# Stepwise replacements in an antibody Fv against HNE_3437

The target is the UPF0386 protein HNE_3437 from *Hyphomonas neptunium*.

Target sequence: MDISRAEQRILHLLAQGGRIDLVRDEAGKLTDAHCYSRDGWRYTGLDMALFRKLKRRRTIASERGQPYRITRRGLQLVRSQPDNC

Starting Fv, numbered sequentially along each chain: VH: QVQLVESGGGVVQPGRSLRLSCAASGFTLSRYDMHWVRQAPGKGLEWVAIIFAFTNVKYYADSVKGRFTISRDNSKNTLHLQMNSLRAEDTAIYYCAREDAYERSGHKVQGIDVWGQGTTVTVSS VL: QSVLTQPPSVSEAPRQRVTISCSGSSSNDGFSNVNWYQQFPGKAPKLLIYYNSKRPSGVSDRFSGSKSGTSASLAISGLQSEDEAYYYCAADEKNKIGDVFGGGTKLTVL

Backbone model:
Amino acid sequence: MDISRAEQRILHLLAQGGRIDLVRDEAGKLTDAHCYSRDGWRYTGLDMALFRKLKRRRTIASERGQPYRITRRGLQLVRSQPDNC
Amino acid sequence: QVQLVESGGGVVQPGRSLRLSCAASGFTLSRYDMHWVRQAPGKGLEWVAIIFAFTNVKYYADSVKGRFTISRDNSKNTLHLQMNSLRAEDTAIYYCAREDAYERSGHKVQGIDVWGQGTTVTVSS
Amino acid sequence: QSVLTQPPSVSEAPRQRVTISCSGSSSNDGFSNVNWYQQFPGKAPKLLIYYNSKRPSGVSDRFSGSKSGTSASLAISGLQSEDEAYYYCAADEKNKIGDVFGGGTKLTVL
Repeated sequence: MDISRAEQRILHLLAQGGRIDLVRDEAGKLTDAHCYSRDGWRYTGLDMALFRKLKRRRTIASERGQPYRITRRGLQLVRSQPDNC
Repeated sequence: QVQLVESGGGVVQPGRSLRLSCAASGFTLSRYDMHWVRQAPGKGLEWVAIIFAFTNVKYYADSVKGRFTISRDNSKNTLHLQMNSLRAEDTAIYYCAREDAYERSGHKVQGIDVWGQGTTVTVSS
Repeated sequence: QSVLTQPPSVSEAPRQRVTISCSGSSSNDGFSNVNWYQQFPGKAPKLLIYYNSKRPSGVSDRFSGSKSGTSASLAISGLQSEDEAYYYCAADEKNKIGDVFGGGTKLTVL
């Protein structure tokens, strides 16, 4: 599976305890997604197109409206990269 | 106040090794993505390697994968590039570069916002 | 292989407007957000435009960027002789990990 640096970045952040929070407007419409490191630093390279791509690839998921976390498929993908330390 | 200063370049024969260093001042290296970017004489910019902020995840261009190693020494606030099995096509100016990809509040510049002056590596017989 | 194609050179008279193109190789996903770098001879590159169209502090509003699909553009209005430099676009490559630079465009002010 070929994935971009931005996808890899987000999956590694989530694998180390990060999360993706959804942002909604007053009507409840999804307007943005914010990716945070474990320590609360926001990665600025997440946009809605990339968020939808990560969902479409089933590398992230949310349970009962909770923040998005990495899936087993996402973990397997990032663990297959031998130059990650 | 923010500065990157590269060192360790020189003239070496093919097959030899060099270790480049980059001293950072005015900021904490581990908070930023750090890059090496090179430029062969009369040619364009070529990305070489990145080490991600916080996670220390590393990626390399195909042309250097298996030969070069990027690393970061947080206690000395320095970035390194270990270059093994050097080839003539590795001849270039090597830039150390900072990317601010994280924030705690508000909008921040994205992209490589701080560059060093570069250090020259010449690989010739 | 490079997936970002730039013209090797462009030229235009002073006070006119010039556009430098940057084209990706794939139309489906395109390339990610585009940055532009300015490089004078003998100097390190300098960030000129980030996130497709945003200017860092200290960059003149004569420089503007845009992106549509797989194509991005840098426009420079009110050309001045001090704008003579090399200009590089950069973005993530969809099939590789790591940044990709375009081949660079030499701007000559006539």

All structures and binding changes described here are computer predictions, not measurements.

## Step 1: Heavy D33S

With heavy D33S, computed binding goes down sharply. Heavy D33, in CDR-H1, forms a salt bridge with target R9, and the serine variant cannot be placed reliably on the target. The starting interface probably depends on this charge pair, which neutral serine cannot supply. The starting Fv remains the working design.

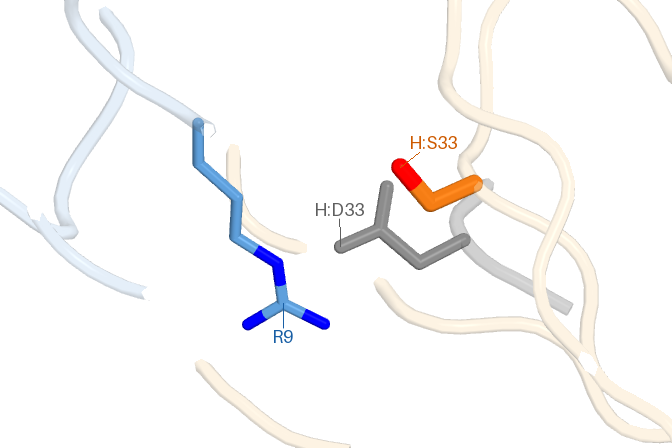
Heavy D33S beside target R9, with the old side chain in gray, the new one in orange and the target in blue. Each close-up shows one of several predicted models, with close polar atoms joined by dashes; a bond that most other predictions lack is treated as absent in the text.

## Step 2: Heavy D33G and F52Y, light Y51R and K94G

Combining heavy D33G and F52Y with light Y51R and K94G sends computed binding far down. Heavy F52 originally rests against target R5 and R9, while the two light residues only graze the target. No dependable pose emerges. Losing the heavy D33 charge could be enough, as in step 1, so little can be said of the other replacements.

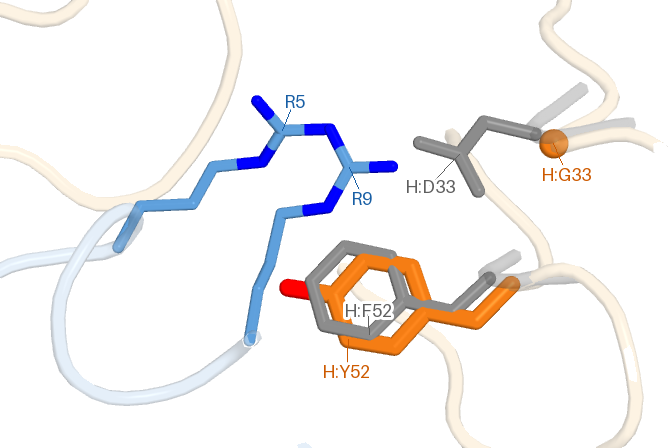
Heavy F52Y and D33G with target R5 and R9.

## Step 3: Heavy N56G and A101R

Heavy N56G and A101R raise computed binding, and both enter the working design. Heavy position 56 has no consistent contact before or after. In CDR-H3, heavy R101 retains alanine's packing against target Y43 and its backbone hydrogen bonds to target T44.

The arginine also brings a positive charge near target R9, the pose shifts, and light D99 loses its salt bridge to target R5. These contacts do not explain the gain.

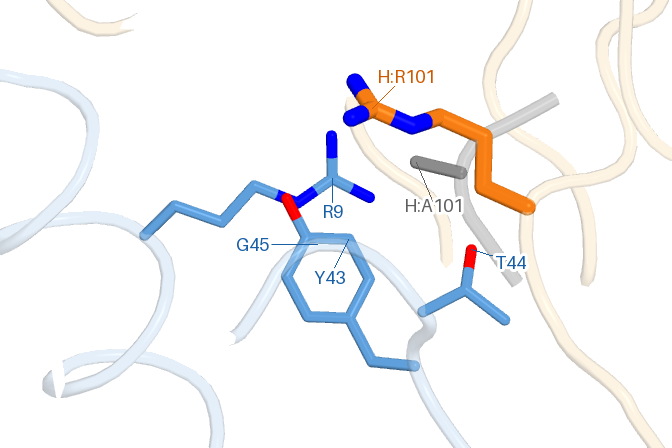
Heavy A101R with target R9, Y43, T44 and G45.

## Step 4: Heavy F54N

After heavy F54N, computed binding drops steeply. The CDR-H2 phenylalanine lies against target S37 and W41, whereas the variant has no settled placement. A small polar amide probably cannot replace the broad nonpolar surface that a ring offers to tryptophan. Heavy F54 stays.

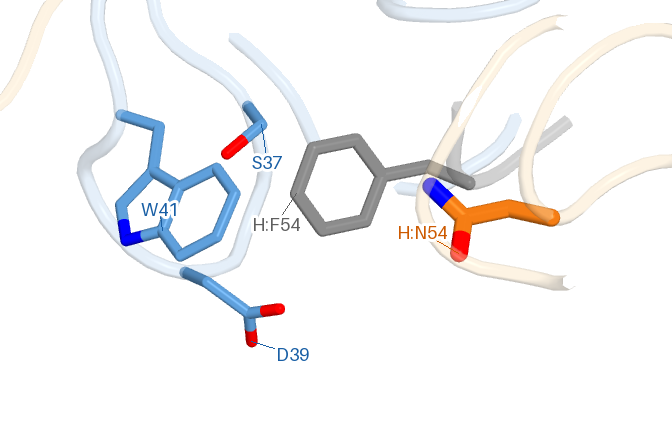
Heavy F54N with target S37, D39 and W41.

## Step 5: Heavy Y32E, Y59T and R101K, light Y51V

Heavy Y32E, Y59T and R101K, together with light Y51V, lower computed binding greatly. In the working design, heavy Y32 brushes target W41, and heavy Y59 meets target R5 and N84 while hydrogen bonding to Q8. Heavy R101 and light Y51 both hydrogen bond to target T44. Removing three tyrosines may strip away too much surface, but the new pose is too uncertain to locate the damage.

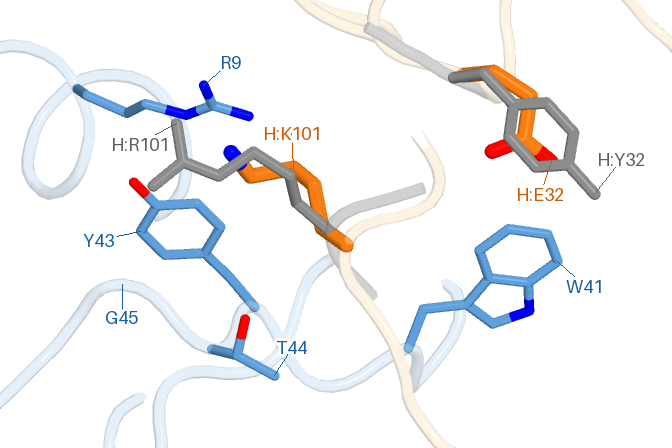
Heavy R101K and Y32E, with the variant laid onto the earlier design's pose, near target R9, W41, Y43 and T44.

## Step 6: Heavy F54V and Y102K

Pairing heavy F54V with Y102K takes computed binding far down. Both original rings contact target W41, and heavy Y102 also lies against target R42 and Y43 and hydrogen bonds to R9. The variant cannot be positioned with confidence. Lost aromatic packing and a lysine introduced near target arginines are both plausible causes.

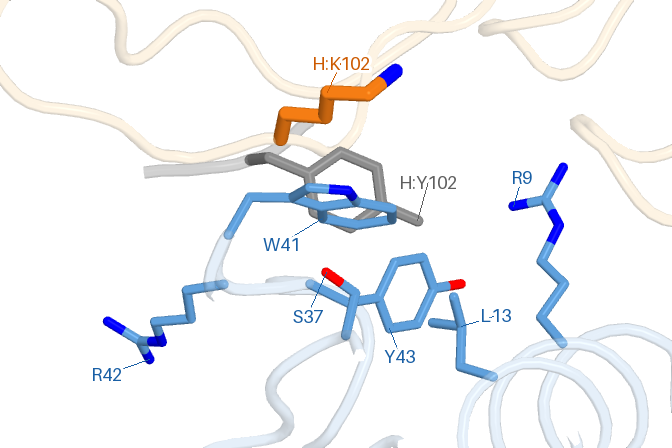
Heavy Y102K with target R9, L13, W41, R42 and Y43.

## Step 7: Heavy F52W

With heavy F52W alone, computed binding goes up. Phenylalanine contacts target R9, while the larger indole reaches both Q8 and R9. Nearby, heavy T55 gains a backbone hydrogen bond to target Q16. The wider ring probably covers this helix better, since even polar side chains have aliphatic stretches to pack against. Heavy W52 is carried forward.

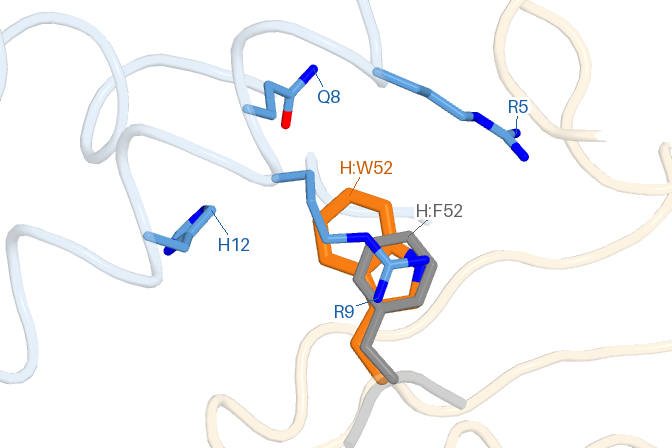
Heavy F52W with target R5, Q8, R9 and H12.

## Step 8: Heavy D33T, R101Y and Y102L, light Y51F

Heavy D33T, R101Y and Y102L plus light Y51F produce a large fall in computed binding. Threonine removes the charge facing target R9, and leucine replaces the ring lying against target L13, W41, R42 and Y43. Either could matter, but without a trustworthy pose their effects cannot be separated from the others. None is kept.

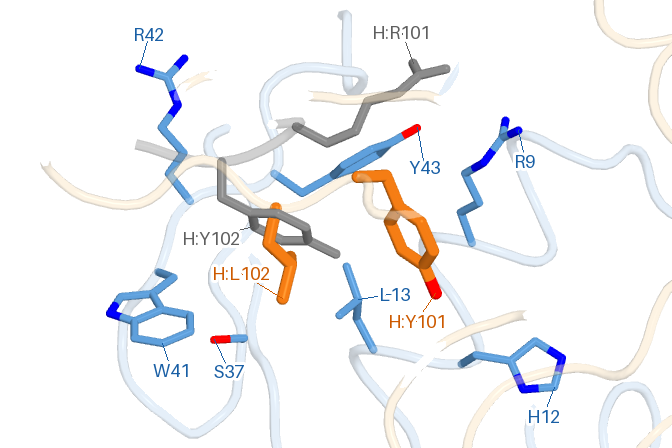
Heavy Y102L and R101Y with target R9, L13, W41, R42 and Y43.

## Step 9: Heavy D33S, Y59F and R101T, light I97L

When heavy D33S, Y59F and R101T accompany light I97L, computed binding goes down heavily. The set repeats the replacement from step 1 and removes the hydroxyl of heavy Y59, a residue that hydrogen bonds to target Q8. The new contacts are unresolved. Heavy D33S is the leading suspect, given its earlier effect alone.

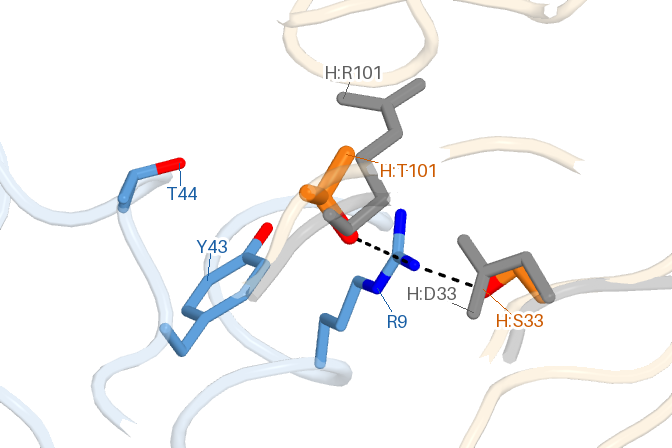
Heavy R101T and D33S with target R9, Y43 and T44.

## Step 10: Heavy R31F, G56N and Y102F, light I97L

Heavy R31F, G56N and Y102F with light I97L move computed binding up, and all four join the working design. Heavy F31 keeps arginine's contact with target W41 and adds D39, while heavy Y32 now also settles against that tryptophan. Heavy F102 retains tyrosine's packing partners, suggesting that the hydroxyl is dispensable.

Light L97 sits more fully against target R5, and the restored heavy N56 skims target D83. Heavy T55, however, loses its contacts with target L13 and Q16. Better aromatic cover of target W41 may drive the gain, though no replacement is isolated.

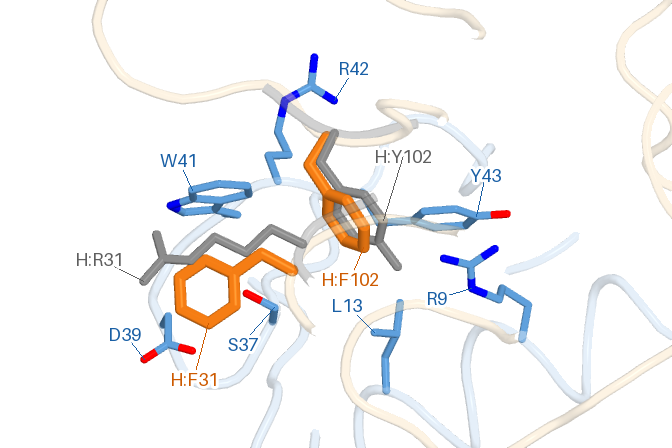
Heavy Y102F and R31F with target L13, D39, W41, R42 and Y43.

## Step 11: Heavy T55D, Y59E and F102G, light D29Q

With heavy T55D, Y59E and F102G and light D29Q, computed binding plunges. Glycine deletes the ring spanning target L13 and the W41–Y43 strand. Carboxylates replace the side chains resting on target H12 and on R5 and N84, while light D29 has no regular contact to lose. Lost packing is a likely cause, although the variant yields no reliable structure of the complex.

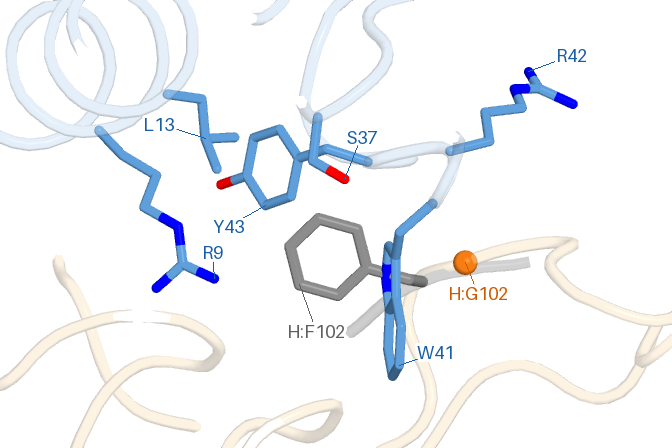
Heavy F102G with target L13, W41, R42 and Y43.

## Step 12: Heavy V57R and R104K

Heavy V57R and R104K bring computed binding down by a wide margin. Heavy V57 simply leans on target H12. Arginine keeps that contact and adds hydrogen bonds to target Q8, H12 and the backbone of Q81 and P82, plus a salt bridge to D83. Heavy K104 meets target W41 as arginine does. The contacts do not account for the loss, and show that extra polar interactions need not improve a prediction.

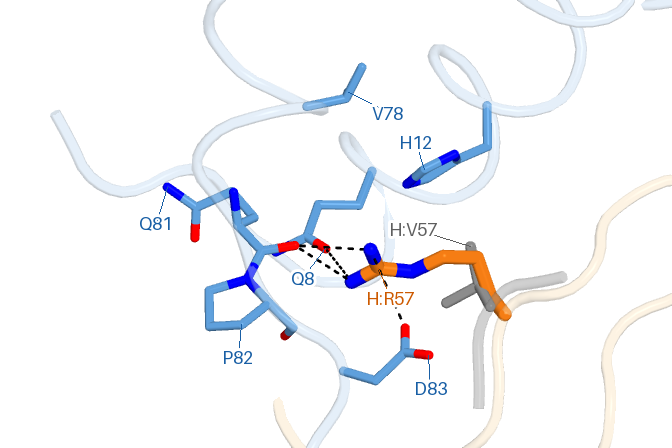
Heavy V57R with target Q8, H12, Q81, P82 and D83.

## Step 13: Heavy F31M, Y59F and R104K, light L97Y

Under heavy F31M, Y59F and R104K with light L97Y, computed binding goes down. Heavy M31 keeps target W41 but loses D39, heavy F59 only grazes target Q8 and D83, and light Y97 leaves target R5. Heavy Y32 and F54 also lose packing. This widespread loosening appears to outweigh the gains, which include a salt bridge from heavy K65 to target D83.

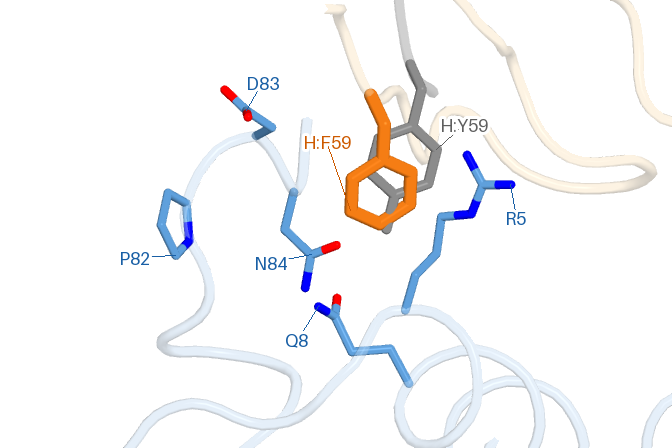
Heavy Y59F with target R5, Q8, D83 and N84.

## Step 14: Heavy D33Y, light K94Y

Heavy D33Y and light K94Y leave computed binding about level, and neither is adopted. Heavy Y33 trades the salt bridge for glancing contact with target R9 and Y43. Light Y94 loses lysine's faint contacts, and heavy W52 gains target R5.

The salt bridge is therefore not always required. Tyrosine's bulk may compensate where small residues cannot, or the interface may now depend less on that charge pair.

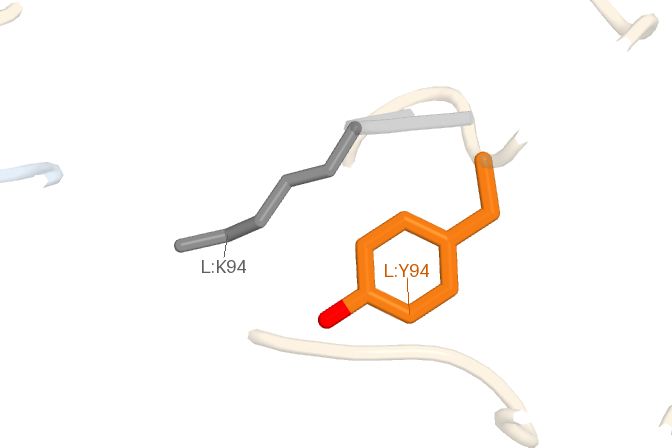
Light K94Y, with the old binder laid onto the new pose and no target residue close enough to draw.

## Step 15: Heavy F31G and Y59I

Heavy F31G with Y59I lowers computed binding. Glycine gives up target D39 and W41, and heavy Y32 also slips off that tryptophan. Isoleucine loses the hydrogen bond to target Q8 and hardly reaches R5 and N84. Both sites lose packing, so either may contribute.

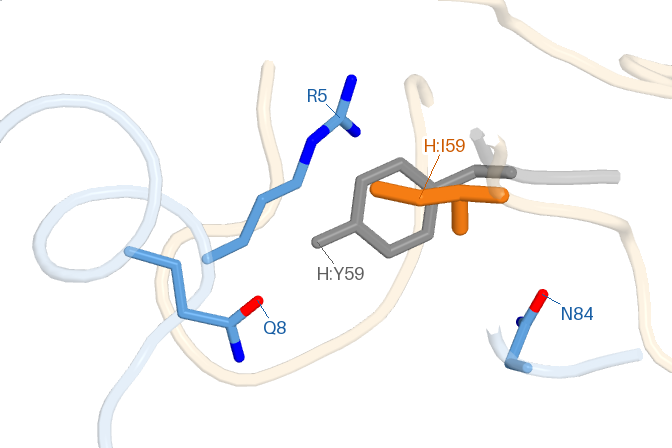
Heavy Y59I with target R5, Q8 and N84.

## Step 16: Heavy K58R and Y59L

After heavy K58R and Y59L, computed binding is essentially unchanged, and the working design stands. Heavy L59 preserves packing against target R5 and N84 without the hydrogen bond to Q8. Heavy R58 gains a backbone hydrogen bond to target D83, while light L97 loses its packing against target R5. Packing may matter more than the hydroxyl at heavy position 59, unless heavy R58 is masking a cost.

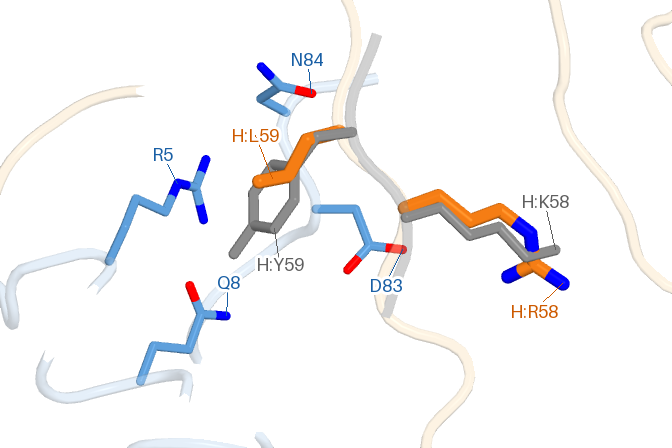
Heavy Y59L and K58R with target R5, Q8, D83 and N84.

## Step 17: Heavy R104V and Q110W

Heavy R104V and Q110W drive computed binding far down. Valine loses arginine's contact with target W41. Tryptophan abandons glutamine's hydrogen bond to target T44 and lies against R9 and G45 instead. The pose shifts, with heavy F54 and T55 gaining contacts but heavy Y32 losing target W41 and heavy Y59 losing target R5. A weaker hold on the strand region is one possible explanation.

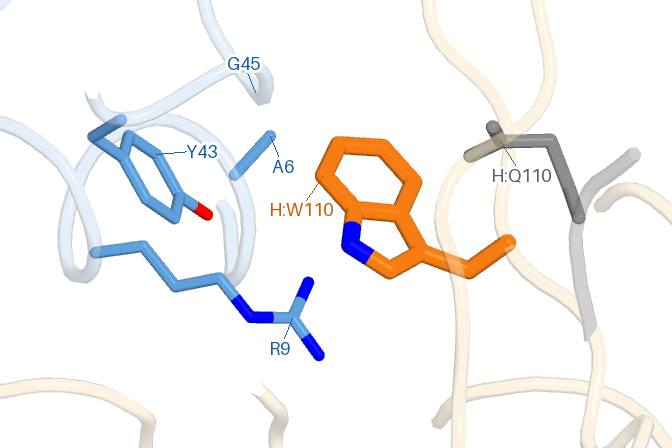
Heavy Q110W, with the old binder laid onto the new pose, near target A6, R9, Y43 and G45.

## The resulting design

The best design overall comes from step 10. It differs from the start by heavy R31F, F52W, A101R and Y102F and light I97L. Its computed binding is far higher, and its interface is predicted with confidence.

Final Fv: VH: QVQLVESGGGVVQPGRSLRLSCAASGFTLSFYDMHWVRQAPGKGLEWVAIIWAFTNVKYYADSVKGRFTISRDNSKNTLHLQMNSLRAEDTAIYYCAREDRFERSGHKVQGIDVWGQGTTVTVSS VL: QSVLTQPPSVSEAPRQRVTISCSGSSSNDGFSNVNWYQQFPGKAPKLLIYYNSKRPSGVSDRFSGSKSGTSASLAISGLQSEDEAYYYCAADEKNKLGDVFGGGTKLTVL

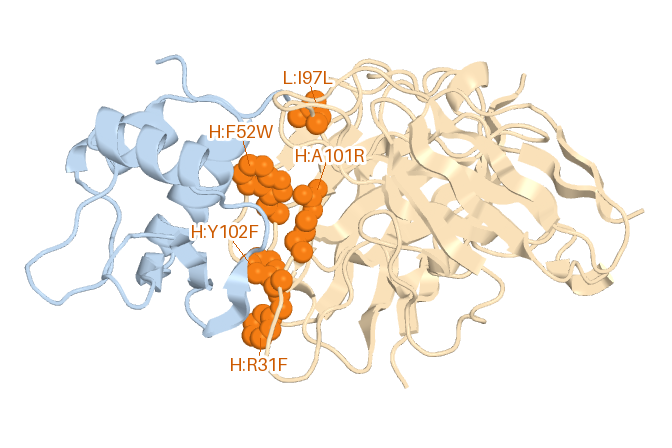
The whole final complex, with the target in pale blue, the binder in pale orange and side chains that differ from the start as orange spheres.

## What this target wants from a binder

The predictions favor aromatic rings around target W41, supplied by heavy F31, Y32, F54 and F102, with heavy R104 alongside. The evidence is clearest for heavy F54, which is tested alone. Heavy position 102 accepts tyrosine or phenylalanine. Along target R42–T44, the favored design has backbone hydrogen bonds from heavy R101 and E103, a salt bridge from heavy E103 to target R42, and a hydrogen bond from heavy Q110 to target T44.

On the target helix, the predictions prefer a broad ring at heavy position 52, over target Q8 and R9. Aspartate at heavy position 33 suits target R9, although tyrosine is tolerated in one paired replacement. Heavy position 59 appears to need a side chain that reaches target R5 and N84, as tyrosine or leucine does. Compact heavy T55 and V57 meet target H12, and light L97 meets target R5.

The predictions argue against small neutral residues at heavy position 33, removing the rings at heavy positions 31, 54 or 102, and assuming that more polar contacts will help. Variants that replace heavy R104 or enlarge heavy V57 or Q110 also fare poorly. Most of these warnings come from combined replacements, so the blame on any one position remains tentative.